The target, a bacterial molecular chaperone: MRRLKCEKETIILTNEDDGFYDVYTFNQSLQKRLRSFAEKYPDDCWLKGSSEDGSETYMIKKGRLSLNLRPPYSKDRIHKATERIIEEQKEQSKDS

The starting design, a 64-residue minibinder: GPFEEVKMPLPKGWIAWRKWDYDGDDRWDIFLVSSDKGLYRVIIINAYDPDEIFQAIIERIKNQ

Structure prediction before any mutation:
């Protein structure tokens, strides 16, 4: 039986030598953002293709898309992490 | 979790590592070393069957 979430994937593909990401997505919010960006900056982003099932594929220059899915460690975050390390030093082990 | 070597069949001379990386979505982060096509980065988010998706991506890269 098919799950309700089977048309939700986003796939980002790149060769590390290429200057573009291939972004294939069913996510309508991401599609709106990519479409708007492509209209404003067509040299940097464009629709490569779409399908009847609702997917769209965009090409986007790597300098125009950030793949930072974890918070960056800033000096402020290092300060907070230092406080946590002091608390964690009372702990016998920590796996990572 | 940590990167783990992908166990599915790959073309000869290809190797890949995959990790699950959850940040509000079900995300797979894959590095693929292809002996004839180079190094690829693949990110799969909220896929029903991420193994099936990756297999389709492998075929796409082979045919480039």

The site centred on a target strand running from Thr10 to Asn15. The binder's third strand lay alongside it as in a β-sheet, with binder Leu39, Arg41, Ile43 and Ile45 making backbone hydrogen bonds to target Glu16, Thr14, Ile12 and Thr10, respectively. From the binder's helix, Ile53 and Ile57 rested against target Ile11 and Leu13. All structures, and all verdicts on whether binding rose, fell or held, were computed rather than measured.

With Y48F/R60M, the first candidate, affinity was predicted to decrease. Binder Tyr48, in a loop, had leaned on target Cys6, while Arg60, in the helix, had formed a salt bridge with target Asp22 near the like-charged Lys48. The candidate could not be placed reliably on the target. Losing the salt bridge may have mattered, but the two replacements were not separated here.

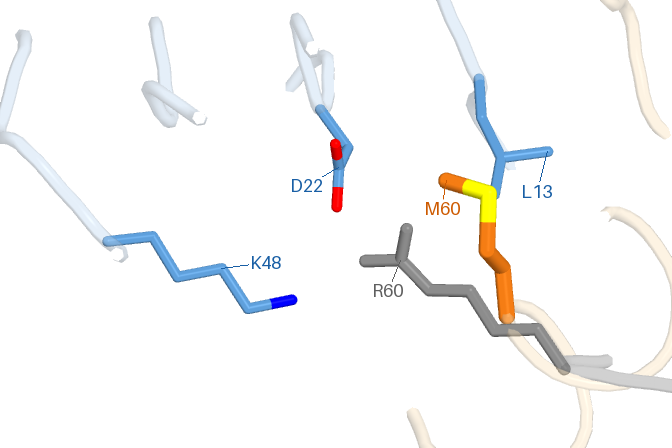
R60M is shown with target Leu13, Asp22 and Lys48, the old side chain in gray, the new one in orange and the target residues in blue. Dashes in these pictures mark polar contacts in a single prediction; the text goes by what most predictions agree on, which may be fewer bonds.

Candidate I45H was predicted to be affinity-lowering. Binder Ile45 had both paired with and packed against target Thr10. No dependable pose emerged, but histidine is more polar than isoleucine and less inclined to form a strand, which could have loosened this end of the pairing.

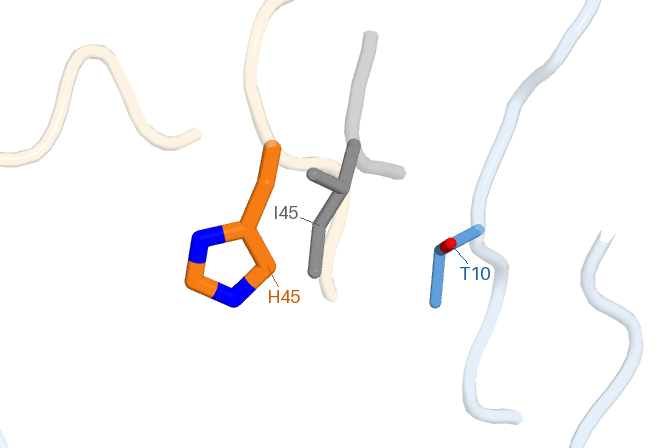
I45H is shown beside target Thr10.

Y40K/V42I performed worse in the modelling than the best design so far, still the starting one. On the binder's third strand, Tyr40 had covered target Thr14 and Asn15, while Val42 only grazed Ile11, Ile12 and Leu13. Trading a broad ring for a flexible, charged chain was a plausible cost, though the new arrangement was uncertain and neither replacement was isolated.

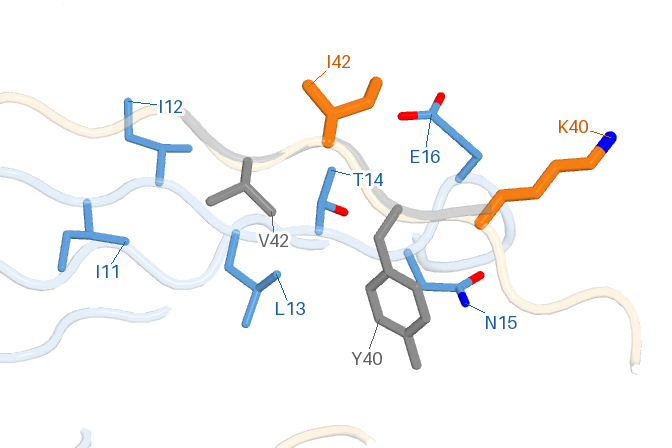
Y40K/V42I is shown along target Ile11 to Glu16.

Once R60L was made, the predicted interaction was undermined. Leucine would avoid any repulsion from target Lys48, but it could not keep the salt bridge to Asp22. Although no trustworthy pose was available, this result and the earlier one involving methionine suggested that the attraction outweighed the repulsion.

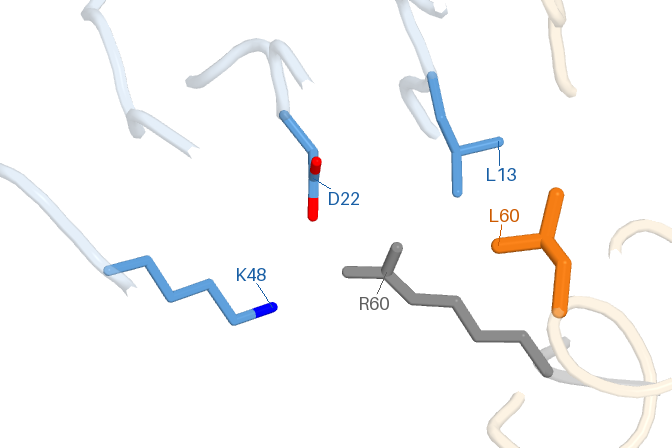
R60L is shown with target Leu13, Asp22 and Lys48.

With Y40T, affinity was expected to fall. Threonine suits a strand and retains a hydroxyl group, but it is probably too short to cover target Thr14 and Asn15 as the binder's ring had. Its actual contacts could not be assigned.

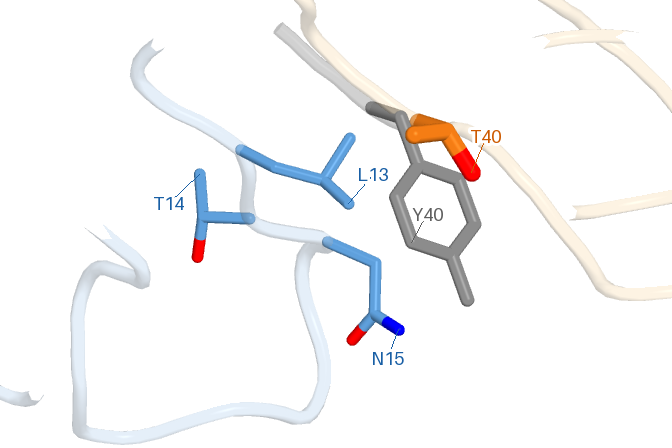
Y40T is shown beside target Leu13, Thr14 and Asn15.

Y40F/I43M was also computed to be affinity-lowering, and had no settled pose. Phenylalanine kept the ring at binder position 40 but dropped the hydroxyl. Methionine replaced the β-branched Ile43, which had paired with target Ile12 and pressed against Leu67. Either loss could have been responsible.

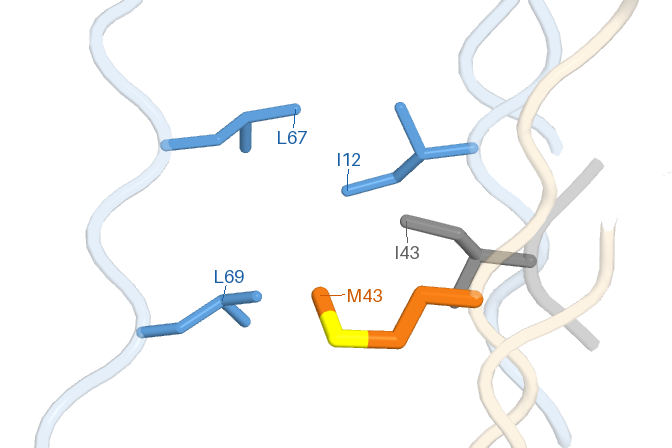
I43M is shown with target Ile12, Leu67 and Leu69.

D23L was predicted to perform far better than the starting design, and became the best design so far. Asp23, on the binder's first strand, had only brushed target Arg70. Leucine made no lasting target contact, and binder Ile44 lost its packing against target Ile11. The contacts therefore did not explain the large gain.

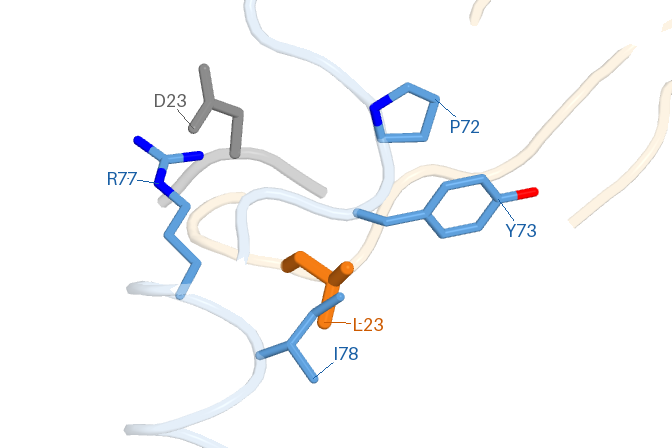
D23L is shown with target Pro72, Tyr73, Arg77 and Ile78.

Once L39K was added to that design, the modelled interaction was severely weakened. Binder Leu39 had lain against target Glu16 while their backbones hydrogen-bonded. A lysine near a glutamate might look attractive, yet no reliable complex resulted. Packing by the side chain seemed to matter more here than an opposite charge.

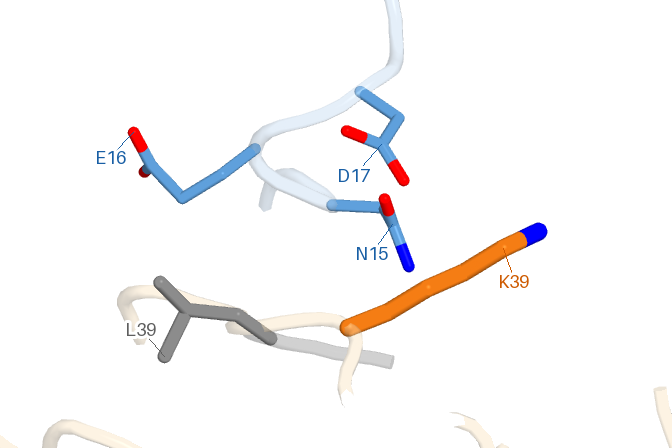
L39K is shown beside target Asn15, Glu16 and Asp17.

With L39Y, predicted affinity also decreased. Tyrosine kept both the backbone bond and the packing with target Glu16, but the binder shifted. Together with the lysine result, this suggested that the position suited a compact, nonpolar side chain, and Leu39 stayed.

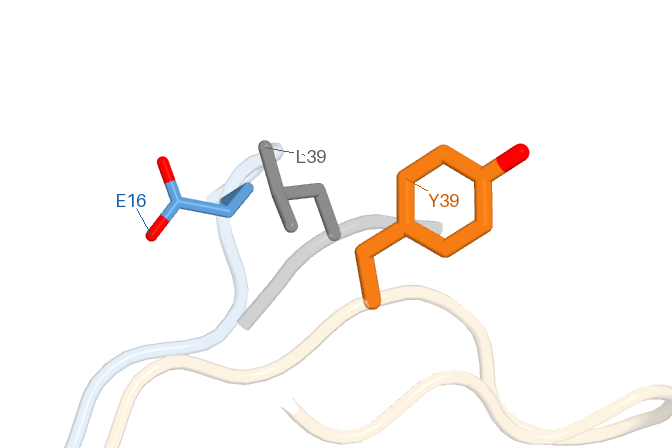
L39Y is shown against target Glu16.

Candidate R41L was computed to be affinity-enhancing, and was carried forward with D23L. Binder Arg41 had offered only a backbone bond to target Thr14. Leucine kept that bond and added packing against Thr14 and Leu69, so a nonpolar side chain probably suited this patch better than a charged one. The pose also moved, bringing binder Leu32 onto target Ile78 and taking binder Ile43 off target Leu67.

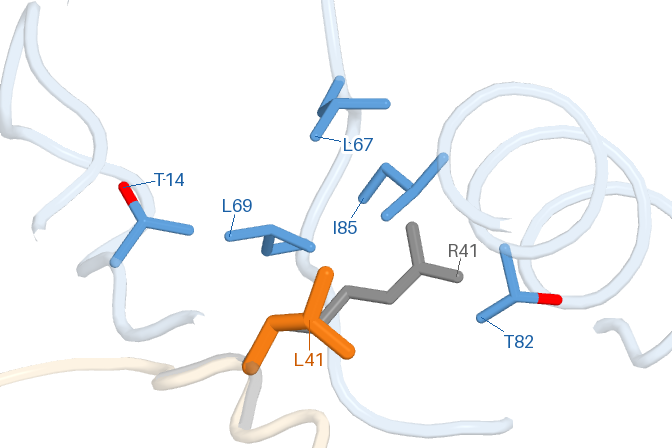
R41L is shown with target Thr14, Leu67, Leu69, Thr82 and Ile85.

I30F/V42L outperformed the best design so far in the predictions, and both replacements were kept. Where binder Val42 had scarcely reached target Ile12 and Leu13, leucine settled against Leu13, and binder Tyr40 joined it there as the pose shifted. On the second strand, Ile30 had packed against target Thr82 and Ile86, whereas phenylalanine found no consistent partner. Binder Leu32 also left target Ile78. Better burial of Leu13 was a reasonable explanation, but neither replacement could be credited alone.

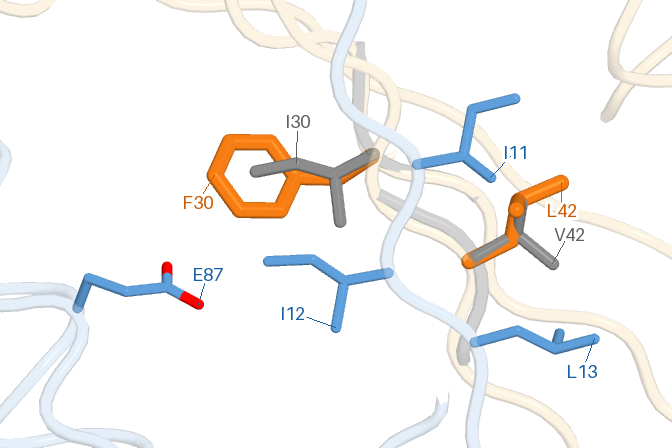
I30F/V42L is shown with target Ile11, Ile12, Leu13 and Glu87.

After S34K was made, the computed interaction remained about as strong. Neither serine nor lysine at this second-strand position engaged the target steadily. A change in pose set binder Leu32 against target Ile85 without evident benefit, and the replacement was not retained.

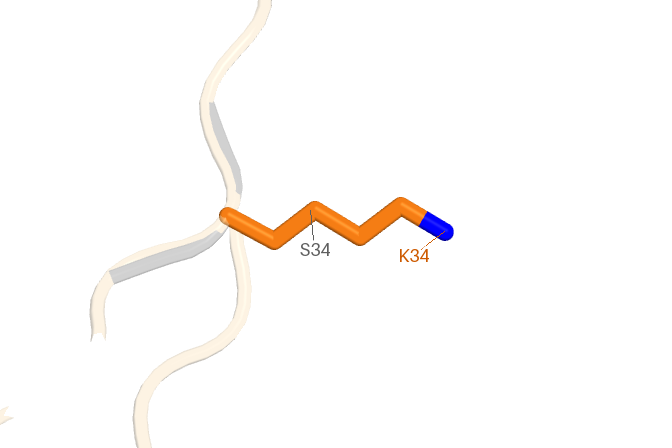
S34K is shown with no target residue near enough to draw.

With the reversal L23D, affinity was expected to stay put. Binder Leu23 now skimmed target Arg70, and aspartate skimmed Arg70 and Tyr73. The binder moved, its Trp17 meeting target Gln89 and its Leu32 meeting Ile85. Leucine was kept, but its earlier advantage apparently depended on the rest of the sequence, which had since changed.

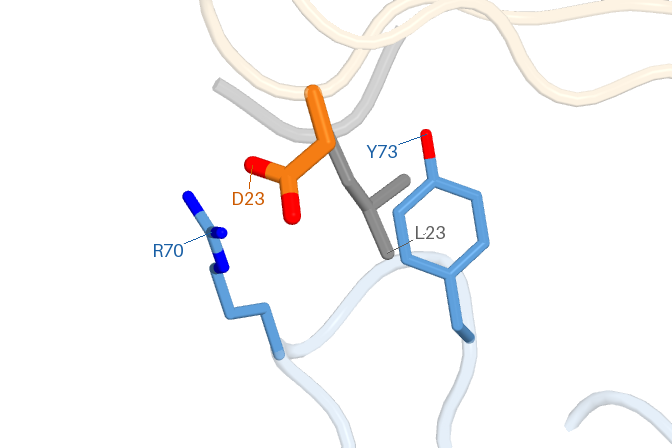
L23D is shown near target Arg70 and Tyr73.

D26Y/Y40Q was predicted to be strongly affinity-lowering. Asp26, on the binder's second strand, had no regular contact with the target, whereas Tyr40 had covered target Leu13 and Asn15. Polar glutamine would probably shield Leu13 poorly, but the candidate had no credible pose, and a cost from D26Y could not be excluded.

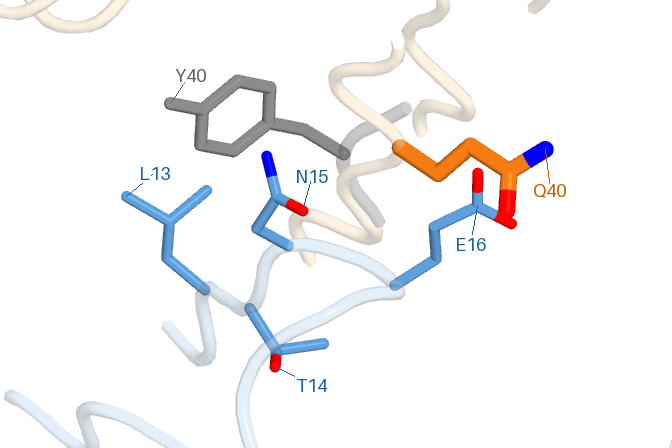
Y40Q is shown along target Leu13 to Glu16.

I45M/I57R fared far worse in the modelling than the best design so far, and its placement was unresolved. Binder Ile45 had held target Thr10, and Ile57 had rested on target Leu13. Methionine removed a strand-favoring branch, while arginine brought a charge to a hydrophobic contact. Either or both could have done the damage.

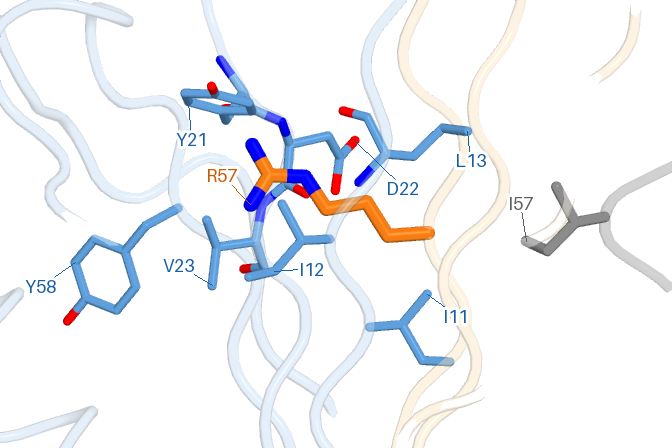
I57R is shown with target residues including Ile11, Leu13, Tyr21 and Asp22.

Once Y22E/I57W was made, the predicted interaction was sharply undermined. On the binder's first strand, Tyr22 had lacked a stable target contact, and glutamate only grazed target Tyr73. Tryptophan still reached target Leu13, but the pose shifted: binder Tyr40 left Leu13, and binder Lys37 lost its backbone hydrogen bond to target Asn15. The bulky ring may have crowded the interface, although its effect was not isolated.

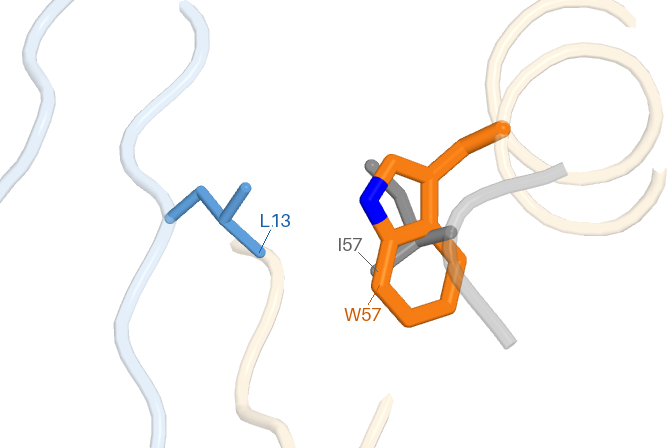
I57W is shown against target Leu13.

With L23D/Y40W, affinity was predicted to hold roughly level, and the candidate was not adopted. Aspartate gave up the faint contact of binder Leu23 with target Arg70. In a shifted pose, tryptophan preserved the packing of binder Tyr40 against target Leu13 and Asn15 and added Thr14. Since L23D alone had been neutral, position 40 appeared to tolerate a larger ring.

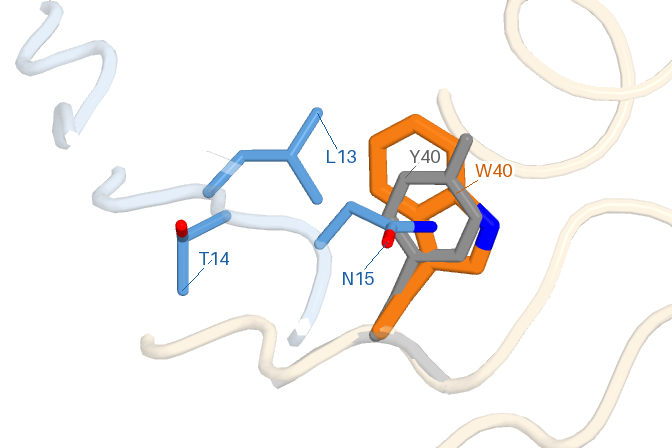
Y40W is shown beside target Leu13, Thr14 and Asn15.

The best design overall carried D23L/I30F/R41L/V42L. It had a confidently modelled interface and was predicted to bind far better than the starting design.

Its sequence: GPFEEVKMPLPKGWIAWRKWDYLGDDRWDFFLVSSDKGLYLLIIINAYDPDEIFQAIIERIKNQ

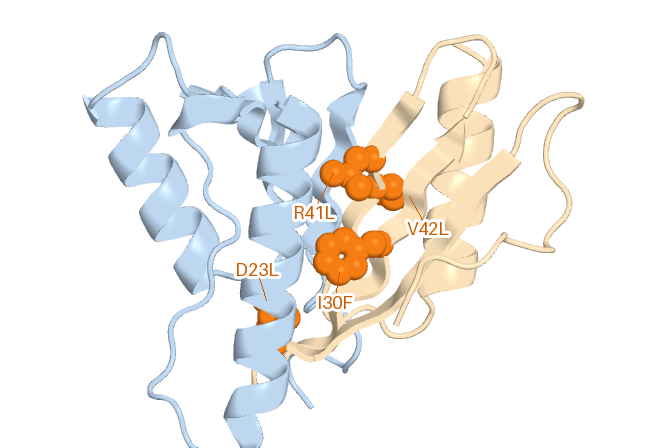
The whole final complex is shown with the target in pale blue, the binder in pale orange and the side chains that differ from the start as orange spheres.

For this target, the predictions favored a binder strand paired with the stretch from Thr10 to Glu16, through the backbones of binder positions 39, 41, 43 and 45, with Lys37 bonding to target Asn15. They preferred leucine at 39 and 41, and supported keeping isoleucine at 45 and, less certainly, at 43. Target Leu13 was best covered by a hydrophobic group of binder side chains: tyrosine or tryptophan at 40, leucine at 42 and isoleucine at 57. Binder Ile53 on target Ile11 and binder Tyr48 on target Cys6 completed the interface. Arg60 seemed worth keeping, although its salt bridge was not among the final contacts, while the benefit of Leu23 depended on context.

The predictions disfavored lysine or tyrosine at binder position 39, threonine at 40, histidine at 45 and leucine at 60. Paired replacements also argued, more tentatively, against lysine, glutamine or phenylalanine at 40, and against a charged or very bulky side chain at 57.